The target is a bacterial protein containing an alkyl hydroperoxide reductase subunit C/thiol-specific antioxidant domain.

Target sequence: MVARLVPGIEAPSLRCETVSHGLFDLAVDAPEGGTFIAFHRGRHCKWTRNALKELDDRIGDFAIRGIRLIAASADGRAETERLKEEMQIIRLPLAHSLDVAAIAEAFGLYVTRASSEPEAPALNFEPAQIWVRQDNVIGAVAIQSGPNLWADATNTLRGIENTMKKFPERGTGETGK

Starting minibinder: SNLSPKQRAIKKLDDIFGKAYNASFPQAKIFSKLLGEPYNKVLVDILTIIFKAYEKELSKIEN

In silico complex, binder last:
Amino acid sequence: MVARLVPGIEAPSLRCETVSHGLFDLAVDAPEGGTFIAFHRGRHCKWTRNALKELDDRIGDFAIRGIRLIAASADGRAETERLKEEMQIIRLPLAHSLDVAAIAEAFGLYVTRASSEPEAPALNFEPAQIWVRQDNVIGAVAIQSGPNLWADATNTLRGIENTMKKFPERGTGETGK
Amino acid sequence: SNLSPKQRAIKKLDDIFGKAYNASFPQAKIFSKLLGEPYNKVLVDILTIIFKAYEKELSKIEN
């Protein structure tokens, strides 16, 4: 059973290799605006490829808010390099070789086993967009059970900005159980 | 090992600009203090220069 990821808790560890941005460590050198993590299904999913290209094009929108980006999947390095080449992703850091079970358990991601989709791996996590504050605290969470439910970047950035400036309590509440 | 000279040049360029992206965040903090300008403005200025340079160099390799 996977625990719900909630704003206000310390972010789970994330330390991973990237295709061209070196070793990424979520807890190290976070900028003033924090980190935006895009967990994704991998290269086999055309919806994922298009969403990543959009993030690549929009890296400046995150920079205006002091936010660093990282996109991450369980795909190996070679598959991720192919994705980068095919979609002409030139700006967005691309982490690879994530452990599906470990990441899904830590971040509360949905998992798909034995998908019938062409080229699908035996196991993949479904997407999420997670914003982590500079102090390594979860600030915003959008977790999806499938590719076509990917959170809109414009609305997500607006939501992050509102949380930073006005409503840090959103999503932090407990029911007392 | 089977990379073309063009592919090899692109990978070197990618590594350089990956490091530049990573460095932009602490560099913007330093320059923001030195110049007395907002962090986010300095960061965007630095990244704009970096991405423009990357696109220019990439175009040279692909042409």

Every structure and binding outcome here comes from a model's prediction, and none has been measured in the lab.

The first variant combines p.Asp14Leu and p.Leu43Tyr. Asp14, in the binder's first helix, forms a salt bridge with target Lys84, while Leu43, in the second, rests against target Ala63 and Gly66. Computed binding drops sharply, and the model finds no reliable placement for the binder. Losing the charge pair or crowding a ring against those small residues could each be responsible.

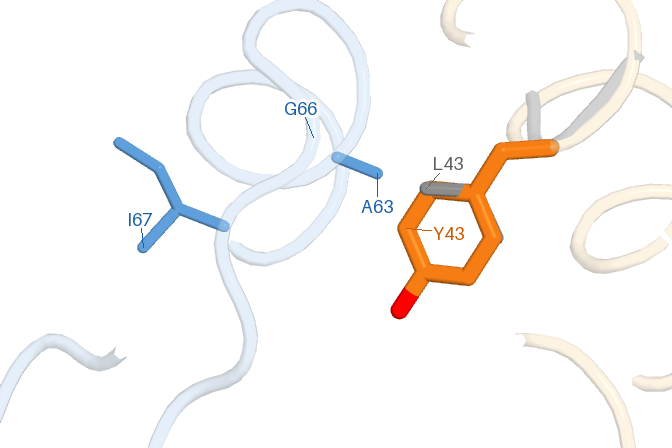
Binder p.Leu43Tyr is overlaid on the earlier pose near target Ala63 and Gly66, with the old side chain gray, the new one orange and target residues blue. The close-ups each come from a single predicted structure, whose polar contacts are dashed; a bond that most other predictions lack is treated as absent in the text.

Next come p.Asp14Gln and p.Tyr21Ile. The binder's Tyr21, in the first helix, lies against target His21, Ile59 and Pro93 and hydrogen-bonds to the Leu69 backbone. This variant ranks about the same, and the starting sequence remains the working design. Gln14 still touches target Lys84, and Ile21 meets target His21 and Arg91. New contacts from binder Pro26 to target Asp29 and binder Tyr39 to target Pro31 may offset the lost salt bridge and hydrogen bond.

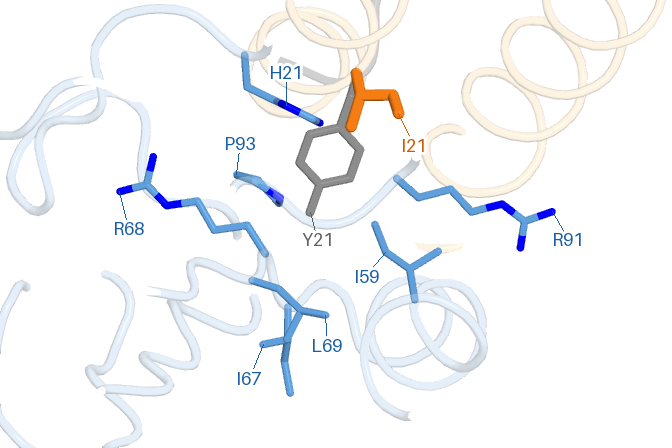
Binder p.Tyr21Ile is shown with target His21, Ile59, Arg91 and Pro93.

Another variant carries p.Tyr21Ala, p.Tyr39Lys and p.Phe51Gln. Besides Tyr21, this replaces two rings in the binder's second helix: Tyr39 touches target Glu32, and Phe51 covers target Ile59 and Arg91. It ranks worse. The binder sits differently, with Ala21 at target Gly60, Gln51 hydrogen-bonding to target Glu32, and Lys39 lacking a steady partner. Removing so much aromatic surface probably undermines the original fit.

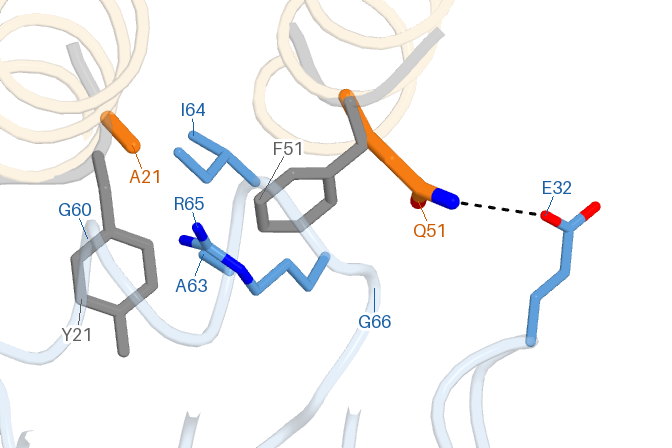
Binder p.Tyr21Ala and p.Phe51Gln are shown, old binder overlaid on the new pose, with target Glu32, Gly60 and Ile64.

In the pair p.Phe25Leu and p.Leu58Phe, the binder's Phe25 starts out nestled against target Pro31, Ile67 and Arg68, whereas Leu58 only grazes target Ile90. By the model, the result is much less likely to bind, and its placement is uncertain. Leucine may fill the ring's site poorly, though the added bulk at 58 could also matter.

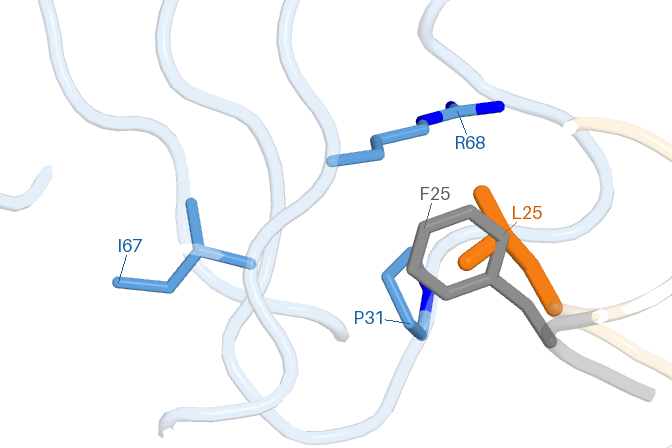
Binder p.Phe25Leu is shown with target Pro31, Ile67 and Arg68.

The replacements p.Lys11Gln, p.Tyr21Phe and p.Asn22Leu all fall in the binder's first helix. Lys11 pairs with target Glu81, the Tyr21 hydroxyl can bond to the target's Leu69 backbone, and Asn22 bonds to the target's His21 backbone. Computed binding falls steeply, with no dependable pose. None of the new side chains can make those same interactions, which may be too much to lose together.

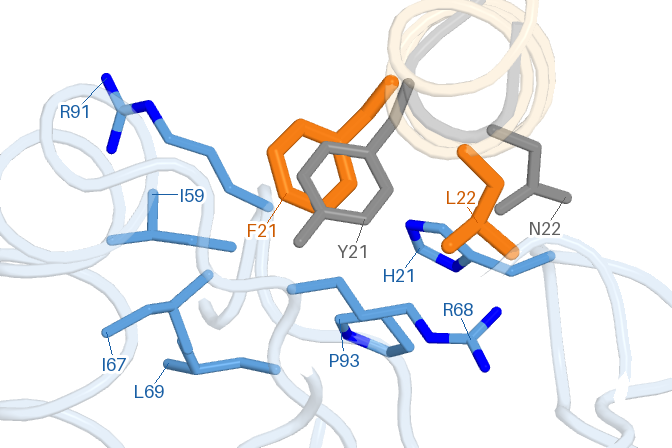
Binder p.Tyr21Phe and p.Asn22Leu are shown with target His21, Ile59 and Leu69.

With p.Phe25Ile and p.Glu55Gln, the changes reach the ring beside target Pro31 and the binder's second-helix salt bridge from Glu55 to target Arg91. The variant ranks far worse and has no trustworthy pose. Branched isoleucine may substitute badly for a flat ring, and glutamine keeps glutamate's shape but lacks its charge.

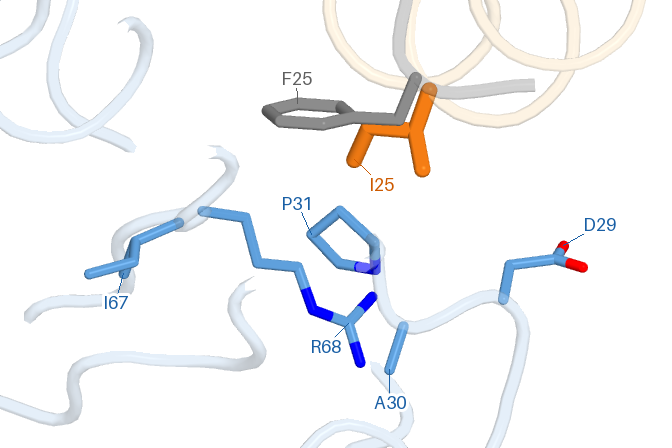
Binder p.Phe25Ile is shown with target Pro31, Ile67 and Arg68.

Now p.Asp14Ala joins p.Tyr21Phe and p.Asn22Met, at binder positions that reach target Lys84 and the backbones of target Leu69 and His21. Computed binding goes down a long way, and the model cannot settle on an arrangement. Since Asp14 and Tyr21 were replaced earlier at no net cost, suspicion falls on Asn22, although it is not tested alone.

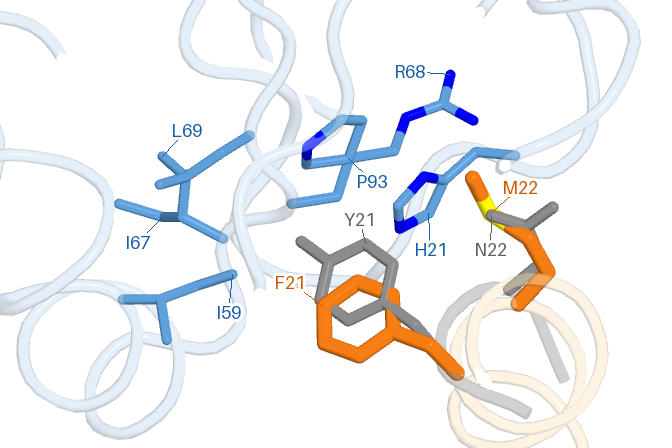
Binder p.Tyr21Phe and p.Asn22Met are overlaid on the earlier pose near target His21 and Leu69.

The next pair is p.Gly18Ala and p.Asn40Ser. The binder's Gly18 brushes target Ser20 and His21, while Asn40 hydrogen-bonds to the target's Ile64 backbone and touches Arg65. This ranks much worse. Ala18 presses on target Ser20 and His21, and Ser40 touches Ile64 without the hydrogen bond. Binder Phe17 gains contact with target Arg91, but binder Lys11 loses its salt bridge. Serine may be too short, or the added methyl may nudge the first helix aside.

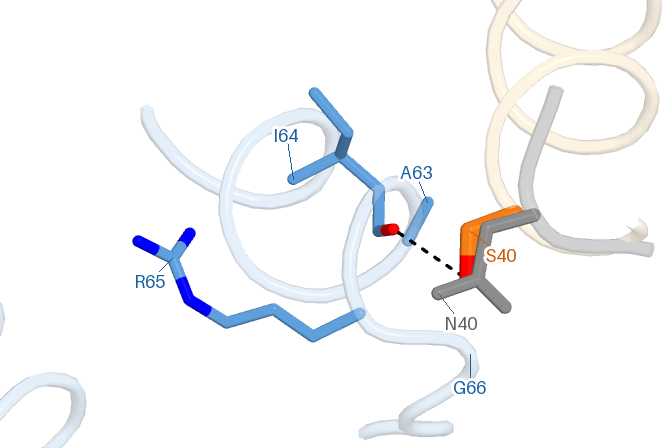
Binder p.Asn40Ser is shown with target Ile64 and Arg65.

A further variant makes p.Tyr21Arg, p.Val44Met and p.Glu55Ile. The binder's Val44 sits against target Ala63 and Ile64, Tyr21 against Ile59, and Glu55 beside Arg91. The model rates binding far less likely and gives no reliable pose. Plausible causes include a charge on a largely nonpolar patch, a longer side chain at 44 and the missing salt bridge.

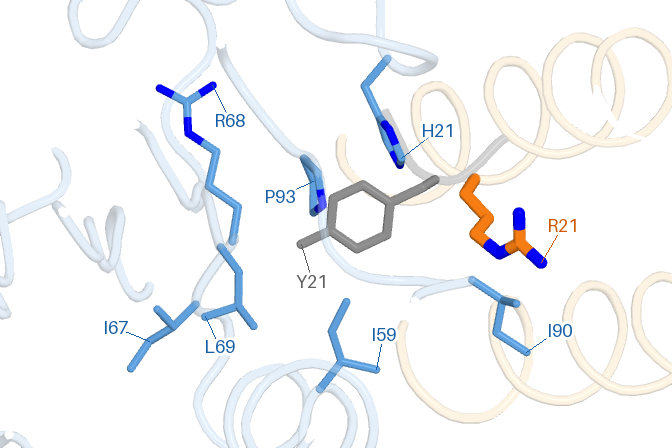
Binder p.Tyr21Arg is overlaid on the earlier pose near target His21, Ile59 and Pro93.

Then come p.Gly18Met, p.Phe25Gln and p.Glu55Asn, at the binder positions facing target Ser20, Pro31 and Arg91, respectively. Computed binding plunges, leaving the placement unresolved. Methionine may not fit where glycine did, and the two amides supply neither an aromatic face nor a negative charge.

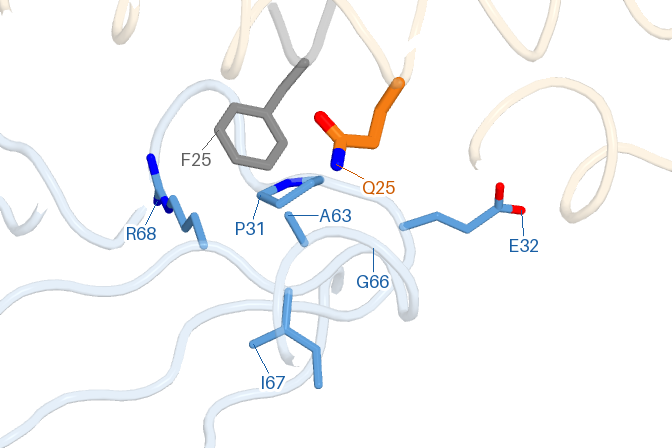
Binder p.Phe25Gln is shown with target Pro31, Ile67 and Arg68.

The set p.Lys11Ile, p.Phe25Tyr and p.Asn40Trp alters the binder's partners for target Glu81, Pro31 and Ile64. It ranks worse, and the pose changes. Ile11 has no steady contact, Tyr25 moves to target His21 and Arg91, and Trp40 lands among target His21, Phe24, Arg68 and Pro93. Tryptophan may be too large for the asparagine's site, and the new contacts apparently do not repay the lost ones.

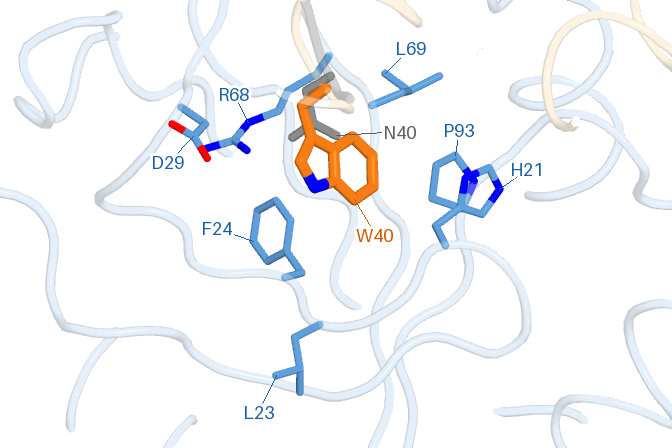
Binder p.Asn40Trp is shown, old binder overlaid on the new pose, with target His21, Phe24, Arg68 and Pro93.

Both p.Gly18Ala and p.Tyr21Ala affect the stretch of binder that faces target His21. Computed binding is much lower. In a different pose, Ala18 meets target Gly60 and Asp61, and Ala21 only skims target Gly60, Ala63 and Ile64. Both Ala21 variants relocate while Ile21 is tolerated, suggesting that this position needs some bulk.

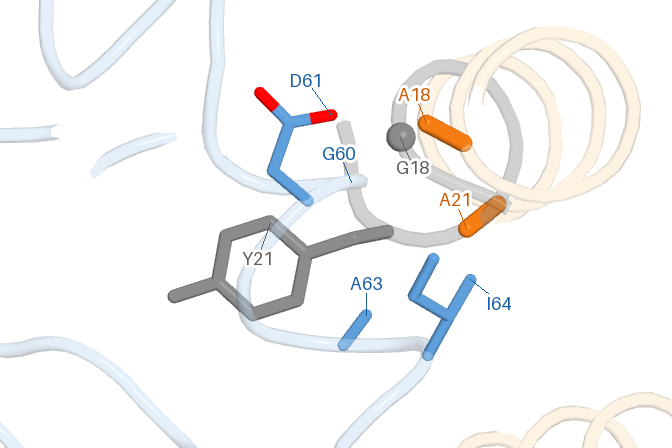
Binder p.Gly18Ala and p.Tyr21Ala are shown, old binder overlaid on the new pose, with target Gly60, Asp61 and Ile64.

In p.Phe17Gln with p.Phe51Tyr, the binder's Phe17 has no steady target contact to begin with, and Phe51 lies on target Ile59 and Arg91. Computed binding goes up, and this becomes the working design. Gln17 hydrogen-bonds to the target's Ile90 backbone, while Tyr51 keeps the ring's contacts. The new bond is a plausible reason, as an amide can engage a backbone where a phenyl ring cannot, but the two replacements are not separated.

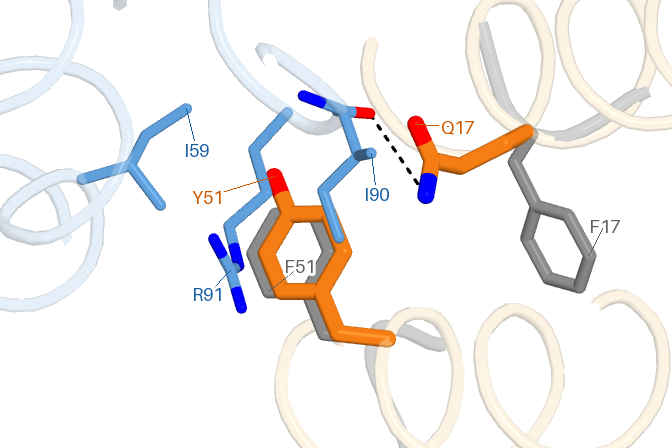
Binder p.Phe17Gln and p.Phe51Tyr are shown with target Ile59, Ile90 and Arg91.

On that background come p.Tyr21Gln, p.Leu43His and p.Tyr51Leu. Both binder tyrosines touch target Ile59, and Leu43 lies against target Ala63 and Gly66. The variant ranks far below the working design, without a credible pose. Two polar substitutions and the loss of the ring at 51 probably leave too little nonpolar cover for this surface.

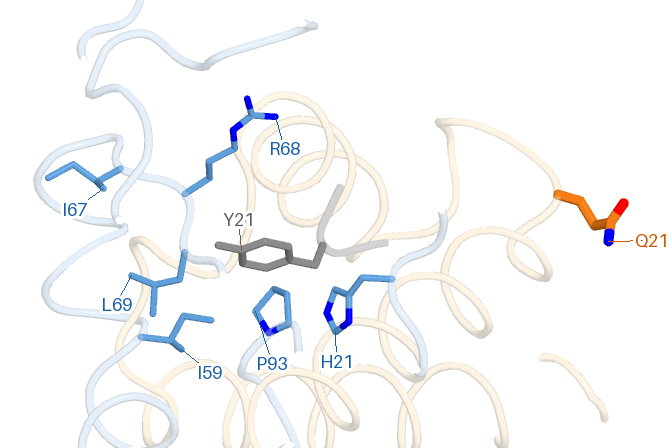
Binder p.Tyr21Gln is overlaid on the earlier pose near target His21, Ile59 and Pro93.

The replacements p.Leu47Gln, p.Tyr51Phe and p.Glu55Asp run along the binder's second helix, where Leu47 grazes target Ala63, Tyr51 covers target Ile59 and Arg91, and Glu55 pairs with Arg91. This variant is more likely to bind, by the model, and takes over as the working design. Gln47 remains at the fringe, and Asp55 keeps the salt bridge. The restored Phe51 holds its contacts and adds a hydrogen bond from its backbone to target Arg91. The shorter acid may draw that arginine closer, though no single replacement can be credited.

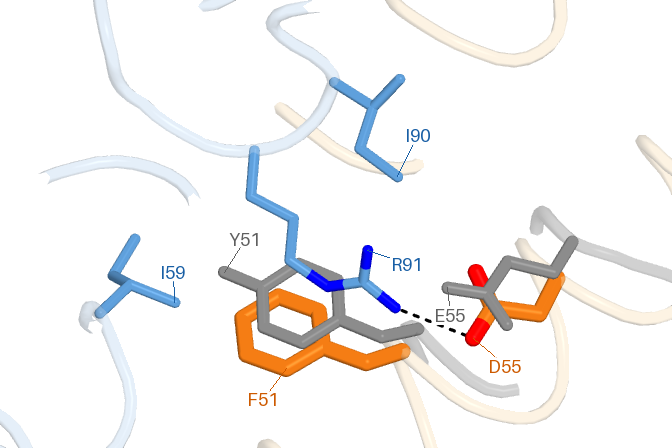
Binder p.Tyr51Phe and p.Glu55Asp are shown with target Ile59, Ile90 and Arg91.

From there, p.Gly18Thr and p.Asn22Gly change the binder's light contact with target Ser20 and His21 and its hydrogen bond to the His21 backbone. Computed binding goes down heavily, and no pose is convincing. Threonine may crowd the target loop, while glycine removes the amide and may loosen the binder's helix.

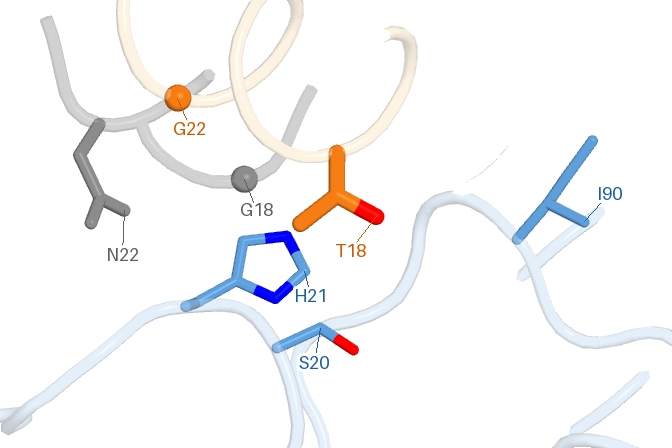
Binder p.Gly18Thr and p.Asn22Gly are shown with target Ser20 and His21.

The best design overall carries p.Phe17Gln, p.Leu47Gln and p.Glu55Asp, with position 51 back at phenylalanine. It ranks far better than the start and has a confidently predicted interface.

Final sequence: SNLSPKQRAIKKLDDIQGKAYNASFPQAKIFSKLLGEPYNKVLVDIQTIIFKAYDKELSKIEN

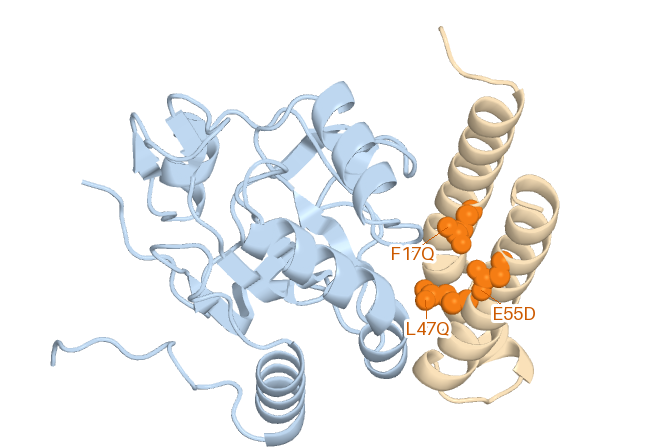
The final complex is shown with the target pale blue, the binder pale orange and side chains that differ from the start as orange spheres.

The predictions favor a binder that covers this target's nonpolar patches and bonds to the exposed backbone around them. That means Phe25 against target Pro31, Ile67 and Arg68, an aromatic ring at 51 over target Ile59 and Arg91, and a substantial, largely nonpolar residue at 21, with tyrosine retained and isoleucine tolerated. Leu43 and Val44 give compact cover at target Ala63, while binder Tyr39 and Tyr54 meet target Glu32 and Ile90.

Among polar contacts, the model favors designs with amides at binder positions 17, 22 and 40, reaching the backbones of target Ile90, His21 and Ile64, and an acid at 55 for target Arg91. Binder Lys11 and Asp14 pair with target Glu81 and Lys84, although the latter bridge appears dispensable in one variant.

The predictions argue against enlarging binder Gly18, replacing Asn22 or Phe25, shrinking position 21 to alanine, or neutralizing position 55. Every variant changes several residues, so these are recurring patterns rather than isolated effects.